# Substitutions in a minibinder against a DUF3168 domain-containing protein

The target was a DUF3168 domain-containing protein from a Chloroflexota bacterium.

Target sequence: MAEAIGEAKRGLAAALASIEGLRVYDYEPDGVHEFPAAIVRLESREPVETLGGGAVRGSMRVEVLAPITDARQADETLGAFLEPQGALSIEAAATADRTWGGTVDDARLVRVDNIGKRKVGGVQCLGADFCFWFVRGE

Starting binder sequence: VRLFANEPLDEAAFVMDVMIRILRRRAGRDEREILDRLQRQFDRHNALYQANPNDRRVQRRFRRGLRAWLRILLALNREIRRR

Predicted starting complex, target first:
Amino acid sequence: MAEAIGEAKRGLAAALASIEGLRVYDYEPDGVHEFPAAIVRLESREPVETLGGGAVRGSMRVEVLAPITDARQADETLGAFLEPQGALSIEAAATADRTWGGTVDDARLVRVDNIGKRKVGGVQCLGADFCFWFVRGE
Amino acid sequence: VRLFANEPLDEAAFVMDVMIRILRRRAGRDEREILDRLQRQFDRHNALYQANPNDRRVQRRFRRGLRAWLRILLALNREIRRR
Repeated sequence: MAEAIGEAKRGLAAALASIEGLRVYDYEPDGVHEFPAAIVRLESREPVETLGGGAVRGSMRVEVLAPITDARQADETLGAFLEPQGALSIEAAATADRTWGGTVDDARLVRVDNIGKRKVGGVQCLGADFCFWFVRGE
Repeated sequence: VRLFANEPLDEAAFVMDVMIRILRRRAGRDEREILDRLQRQFDRHNALYQANPNDRRVQRRFRRGLRAWLRILLALNREIRRR
């Protein structure tokens, strides 16, 4: 893995760690045993030829997971994650510092998709995916 | 240059805005003047596109602009690197 990508993933993970009670992984875990959780993944990357050097752009995908022990509570928790503002807002945490602690030059939320039930490591969860674009100039 | 070959206009606009800002930070006085004019022109076209995202004429004009601005940025980056 290139140093730039690892730094960007750690930067985004650190931003999300500001959300109290959220377990954040900046790598693919073998299983998820603490909820709620977020997994930060690189979705795509391409060189930025115009800037030269090792400049890159791409997207990060954050999978957010809530436990389904109480359906109404799980839905409310996921709803709080989905709000553009608030103490549990994924967007607010990830964009409070759009440079992710200086690991990228800019980033923004592009889309939230795949909202619903899923299994992670055999555990039923309610979740959503948050897609962010980023550019790192070198 | 493959930056705009197959990507959506929203992604191209995001990357263009960041590229202009990065190059401006690196630039000397003369290049910054050009980049400031380019930034204003880009902002106007981007605003028109954001207000009319499904208008095919606006889309085509914005994509032509993005290609032209990219060529200017390539030339400016070469000048900045000579310093």

All structures and effects on binding described here were computed by a model rather than measured.

## Trial 1: A5N

The A5N substitution left predicted binding essentially unchanged, and the starting design remained the incumbent. Position 5 lay in the loop before the binder's first helix, where neither alanine nor asparagine made steady contact with the target. The binder's Leu3 came to rest against target Arg57, without evident benefit.

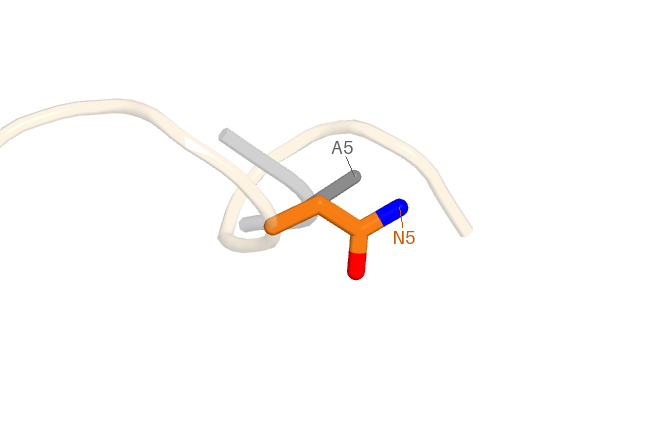
A5N is shown with no target residue near enough to draw; in the close-ups, old side chains are gray, new ones orange and target residues blue. Each close-up shows one of several predicted models, with close polar atoms joined by dashes; some don't hold up in repeat predictions, and the text doesn't count them.

## Trial 2: R21Y, I22K and L73R

Together, R21Y, I22K and L73R ranked far worse than the incumbent and were discarded. In helix 1, Arg21 had formed a salt bridge with target Asp106, and Ile22 had lain against target Leu51 and Asp105. Leu73, in helix 3, had only grazed target Thr50. The model could not place the variant reliably, so its contacts were unknown. Removing a charge pair and putting lysine beside a leucine were both plausible costs, but their effects could not be separated.

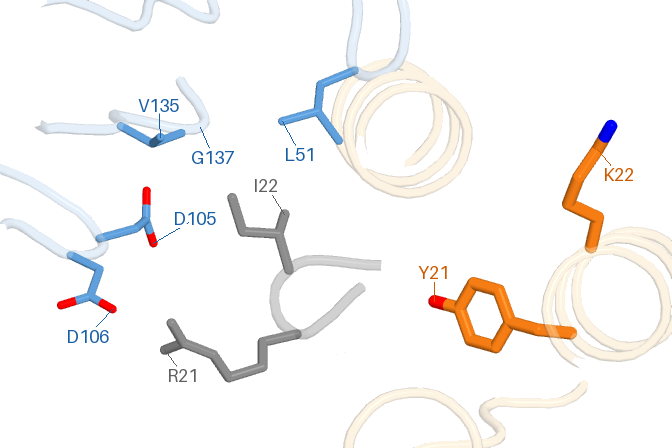
I22K and R21Y are laid onto the earlier design's pose, near target Leu51, Asp105, Asp106, Val135 and Gly137.

## Trial 3: R25H

With R25H alone, the design was far less likely to bind, by the model, and the incumbent stood. Arg25, in helix 1, had formed a salt bridge with Asp105 on a target strand. The histidine variant yielded no dependable binding arrangement. Histidine is shorter than arginine and mostly uncharged at neutral pH, which suggested that this site needed reach, positive charge or both.

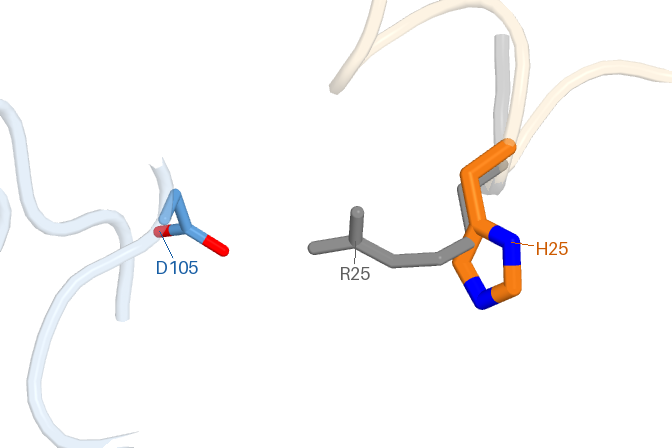
R25H is shown with target Asp105.

## Trial 4: F4L, N6D and A75R

The combination of F4L, N6D and A75R outperformed the starting design in silico and became the incumbent. None of the original residues had touched the target consistently. Afterwards, Leu4 in the opening loop brushed target Arg57, while Asp6 in that loop and Arg75 in helix 3 still lacked a steady partner. Elsewhere, binder Val15 gained contact with target Val135, and binder Leu70 eased away from target Thr50. These small rearrangements did not clearly explain the gain, and no single substitution could be credited.

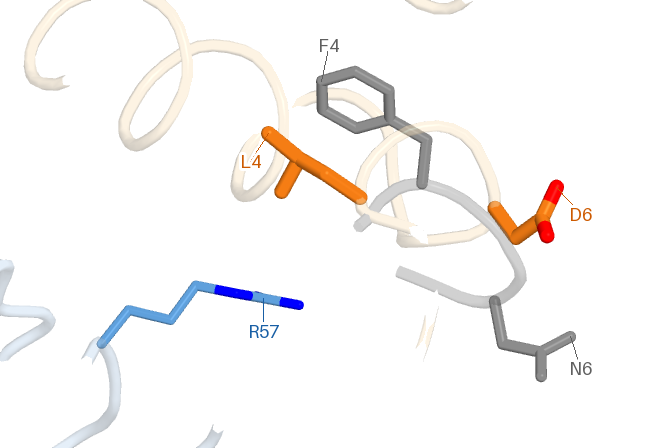
F4L and N6D are shown with target Arg57.

## Trial 5: E7D, D10R and L23N

Predicted binding was weaker with E7D, D10R and L23N, so none was kept. In the loop, Asp7 preserved the salt bridge that Glu7 had made with target Arg57, but lost the packing against it and sat near the like-charged target Glu46. In helix 1, Arg10 lay against target Trp133 as Asp10 had, whereas Asn23 gave up Leu23's contact with target Leu51. Binder Arg81 also lost its hydrogen bond to the Leu51 backbone. Poorer nonpolar packing and charge repulsion may both have contributed.

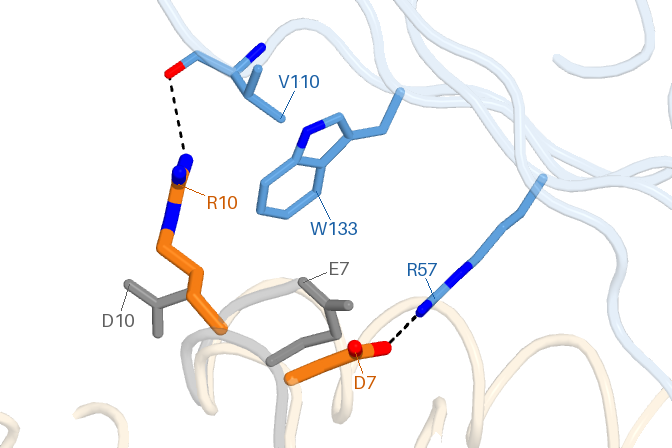
E7D and D10R are shown with target Arg57, Val110 and Trp133.

## Trial 6: D10S

D10S was expected to reduce affinity sharply and was rejected. Asp10 had rested against target Trp133 from helix 1, and with serine the model found no convincing placement for the binder. Arginine had maintained that contact in the previous trial, so a negative charge did not seem essential to it. Serine may have been too small to cover the tryptophan, although one lost contact hardly explained so large an effect.

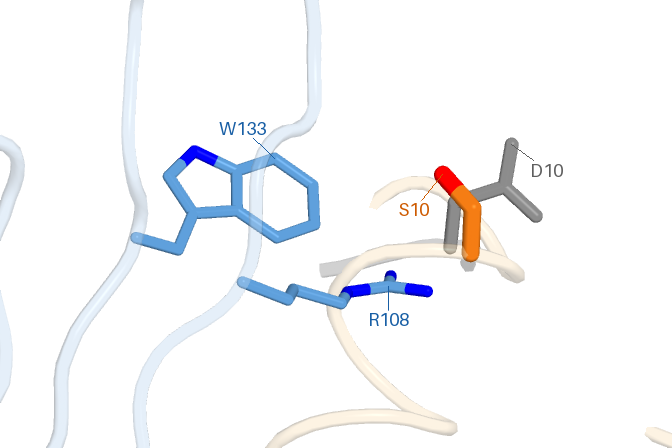
D10S is shown with target Arg108 and Trp133.

## Trial 7: L4Y

The L4Y variant underperformed in silico, and Leu4 was retained. Leucine had made glancing contact with target Arg57 from the binder's opening loop, whereas tyrosine made no lasting contact, like the original phenylalanine. Leucine may have suited this position better than an aromatic ring, but so light a touch offered only a thin explanation.

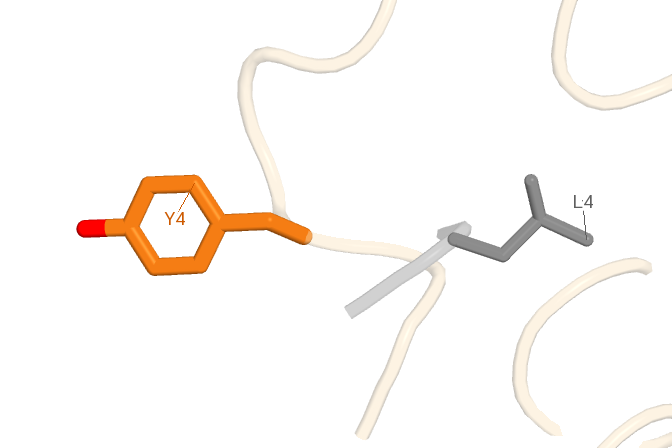
L4Y is shown with the old binder laid onto the new pose and no target residue near enough to draw.

## Trial 8: E11F, F14M and L74I

Introducing E11F, F14M and L74I made predicted binding much weaker, and the incumbent was kept. In helix 1, Phe11 packed against target Arg57 and Trp133 but could not reproduce Glu11's salt bridge to the arginine. Phe14 had covered a strand surface made of target Asp106, Ala107, Arg108, Trp133, Phe134 and Val135; Met14 reached all of these except Ala107.

In helix 3, Ile74 met target Thr50 more fully than Leu74 had, while binder Val15, Val18 and Ile22 each lost a former contact. The missing charge pair and the exchange of a flat ring for a flexible chain were likely costs, though neither was tested alone.

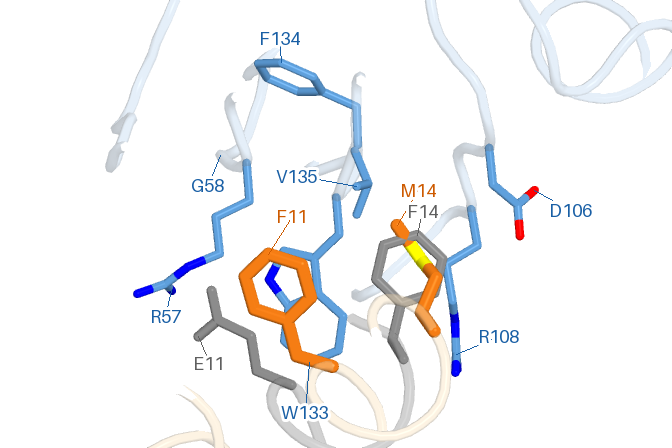
F14M and E11F are shown with target Arg57, Asp106, Arg108, Trp133, Phe134 and Val135.

## Trial 9: N77S

N77S ranked about level with the incumbent and did not replace it. From helix 3, Asn77 had hydrogen-bonded to the backbone of target Thr50 and Leu51 and leaned on Leu51. Ser77 kept the bond to Thr50 and packed against that residue instead, while binder Arg81 lost its bond to the Leu51 backbone. A smaller neutral hydrogen-bond donor was apparently sufficient here.

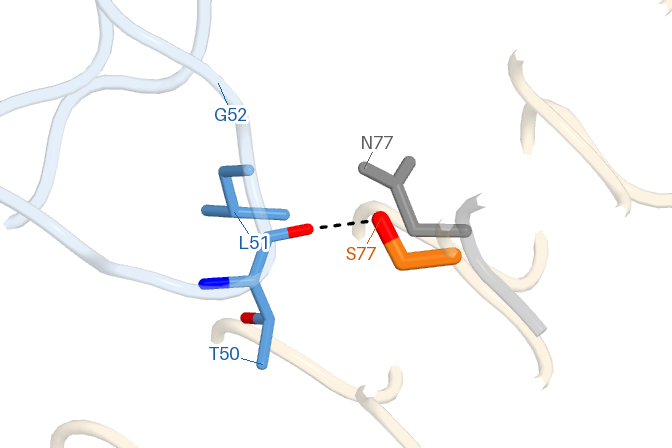
N77S is shown with target Thr50, Leu51 and Gly52.

## Trial 10: L70D

L70D was expected to enhance affinity, and this variant became the incumbent. Leu70, in helix 3, had scarcely reached target Thr50, whereas Asp70 settled against Leu51. Meanwhile, binder Val15 lost contact with target Val135, and binder Asn77 lost its bond to the Thr50 backbone. A short polar side chain may have suited this spot better than a loosely engaged leucine, but the contacts gave no clear account of the improvement.

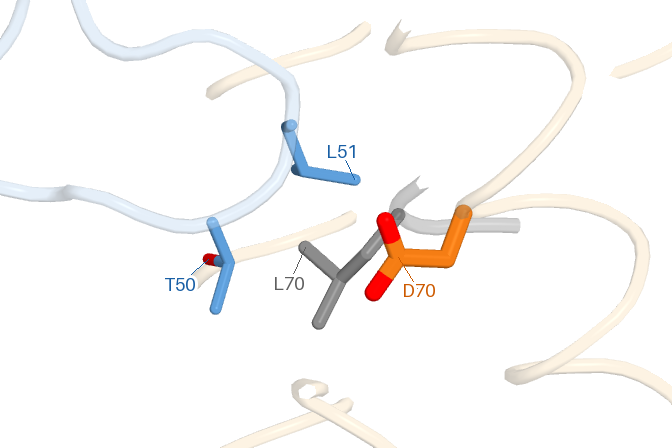
L70D is shown with target Thr50 and Leu51.

## Trial 11: M19E

The model judged the M19E variant less likely to bind, and methionine stayed. Met19, in helix 1, had nestled among target Val48, Leu51 and Ala55. Glu19 touched Thr50 and Leu51 but no longer reached Val48 or Ala55. Placing a carboxylate on this largely nonpolar patch probably carried a cost in lost hydration, with no salt bridge to repay it.

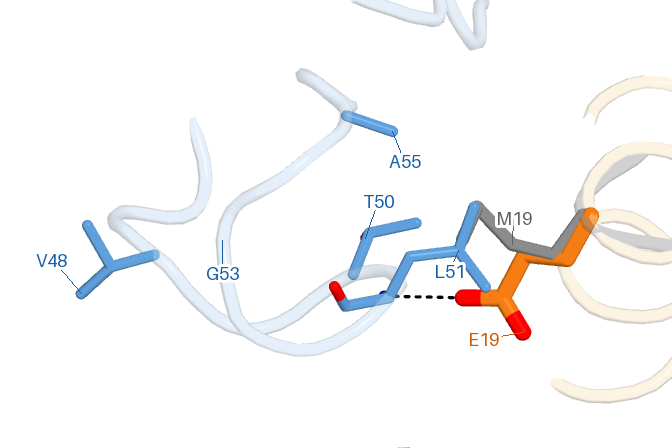
M19E is shown with target Val48, Thr50, Leu51, Gly53 and Ala55.

## Trial 12: M16R, V18W and R81L

The variant carrying M16R, V18W and R81L ranked far worse and was set aside. In helix 1, Met16 had just touched target Leu51, while Arg16 brought positive charge close to target Arg57. Val18 had fitted against target Asp105, Asp106 and Val135. Trp18 left Asp106, spread onto Val48, Leu51, Arg136 and Gly137, and hydrogen-bonded to Asp105.

In helix 3, Leu81 lost contact with the target, where Arg81 had bonded to the Gly52 backbone. The salt bridge from binder Glu11 to Arg57 also disappeared. Whatever the broader tryptophan contact offered, it did not rescue the combination.

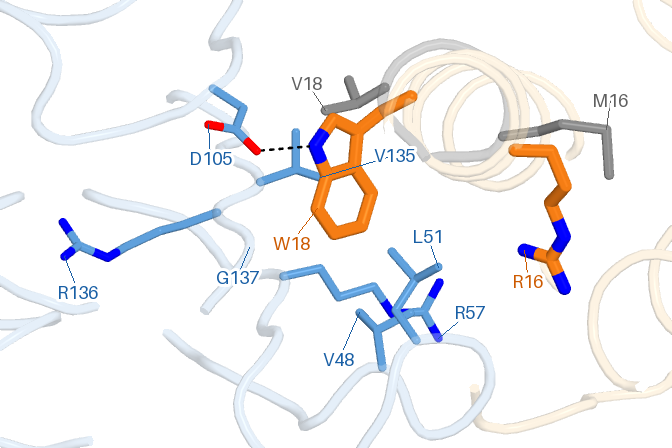
V18W and M16R are shown with target Val48, Leu51, Arg57, Asp105, Val135, Arg136 and Gly137.

## Trial 13: V18R

On its own, V18R underperformed by a wide margin in silico, leaving the incumbent in place. Arg18 kept valine's packing against target Asp106 and Val135, lost that against Asp105, and formed a salt bridge with Asp106. However, binder Arg21 lost its own bridge to the same aspartate. The new charge pair thus appeared merely to displace an existing one, while crowding a site that a compact nonpolar residue had filled.

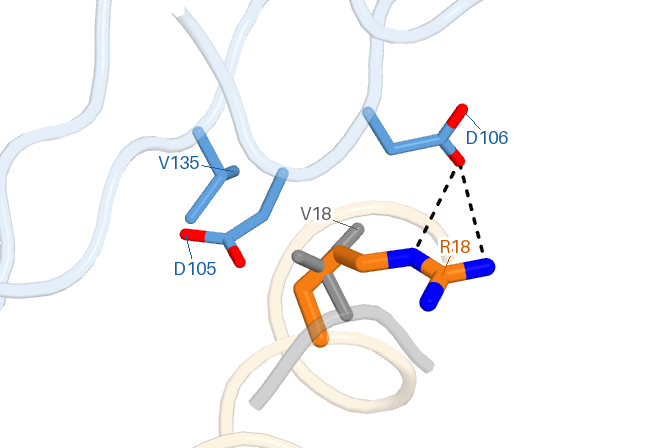
V18R is shown with target Asp105, Asp106 and Val135.

## Trial 14: F14L, V18W and I22D

A large fall in predicted affinity followed F14L, V18W and I22D, all in helix 1, and they were dropped. Of Phe14's broad footprint, Leu14 retained only target Arg108 and Trp133. Trp18 again reached toward target Val48, Leu51 and Gly137 and hydrogen-bonded to Asp105. Where Ile22 had packed against Asp105, Asp22 touched Leu51 and set one negative charge near another.

The binder shifted on the target, losing its Asp10 contact with Trp133 and its Glu11 bridge to Arg57. Reduced coverage, added bulk and repulsion could each have played a part.

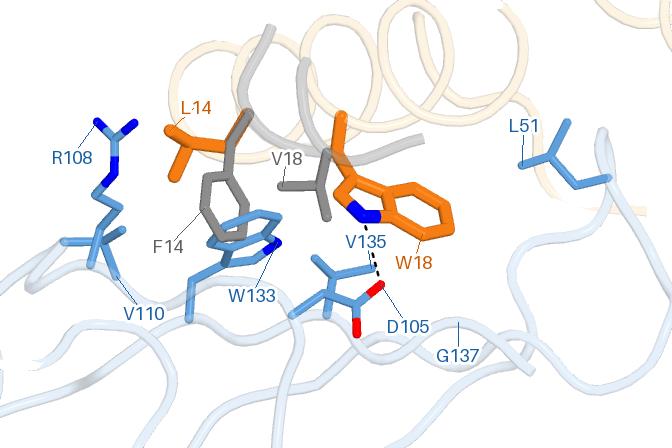
V18W and F14L are shown with target Leu51, Asp105, Arg108, Trp133, Val135 and Gly137.

## Trial 15: A12E

Predicted binding was stronger with A12E, which was carried into a new incumbent. Ala12, in helix 1, had had no steady target partner, whereas Glu12 formed a salt bridge with target Arg57. The binder moved, bringing its Glu11 against Arg57, Val15 against Val135 and Leu74 against Thr50. Binder Glu7 surrendered its bridge to Arg57, and the like-charged binder Arg2 no longer lay near that arginine. Pairing Arg57 from a helix rather than a presumably more mobile loop may have steadied the interface.

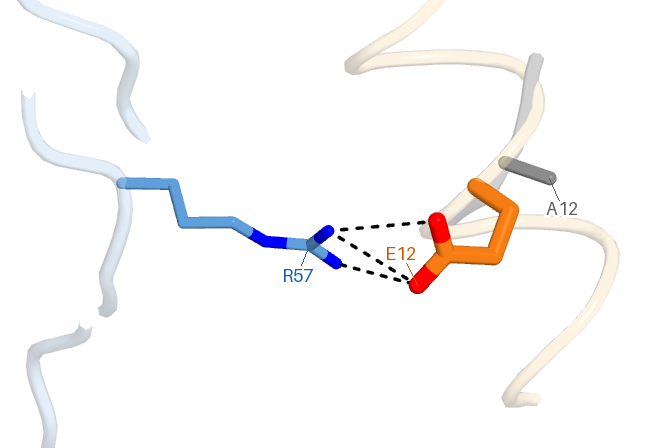
A12E is shown with target Arg57.

## Trial 16: N77D

N77D ranked worse than the incumbent, so asparagine was kept. Asn77, in helix 3, had hydrogen-bonded to the backbone of target Thr50 and Leu51, while Asp77 only skimmed those residues and Gly52. Asparagine and serine can both donate hydrogen bonds to backbone carbonyls, but a charged aspartate side chain cannot. That difference plausibly explained why serine had been tolerated and aspartate was not.

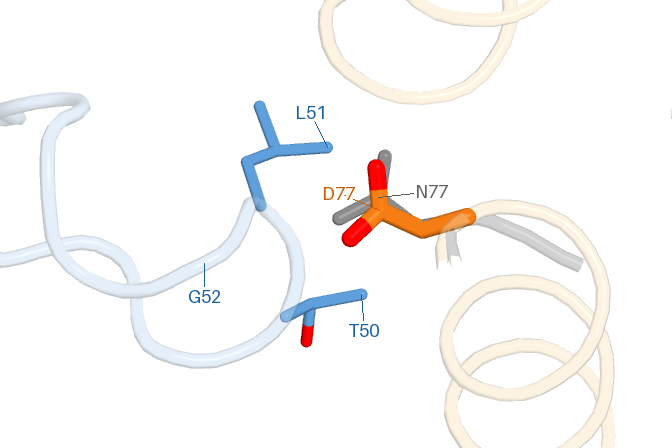
N77D is shown with target Thr50, Leu51 and Gly52.

## The final design

The best design overall came from trial 15 and carried F4L, N6D, A12E, L70D and A75R. It ranked far better than the starting design, and its interface was predicted with confidence.

Final binder sequence: VRLLADEPLDEEAFVMDVMIRILRRRAGRDEREILDRLQRQFDRHNALYQANPNDRRVQRRFRRGLRAWDRILLRLNREIRRR

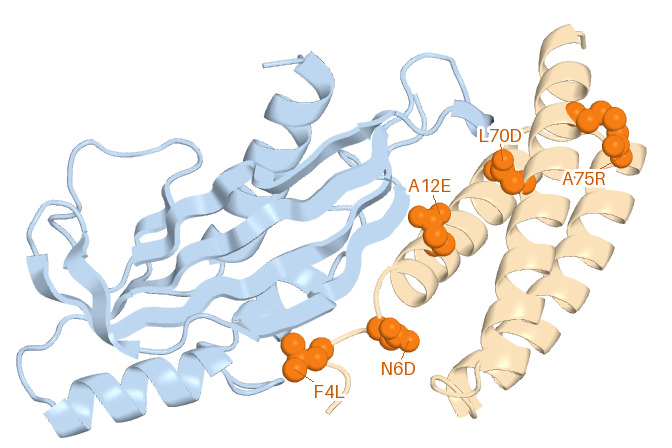
The final complex is shown with the target in pale blue, the binder in pale orange and the side chains that differ from the start as orange spheres.

## What the predictions favored

The predictions favored a first helix with nonpolar packing flanked by complementary charges. Binder Phe14 covered the target strands around Trp133, compact Val18 met Asp106 and Val135, and Met19, Ile22 and Leu23 gathered around Leu51. At one end, acidic Glu11 and Glu12 paired with target Arg57, and Asp10 lay against Trp133. At the other, basic Arg21 and Arg25 paired with target Asp106 and Asp105.

In helix 3, the model preferred polar partners for target Thr50 and Leu51. These were Asp70, which hydrogen-bonded to Thr50 in the final design, and a neutral donor such as asparagine or serine at position 77. Binder Arg81 also bonded to the Leu51 backbone and paired with target Glu138.

Single substitutions argued against tyrosine at binder position 4, serine at 10, arginine at 18, histidine at 25 and acids at 19 or 77. Combined substitutions cautioned, less conclusively, against replacing Phe14, putting tryptophan at 18 or charging position 22. New contacts were no guarantee of stronger predicted binding, particularly when established packing or salt bridges were lost.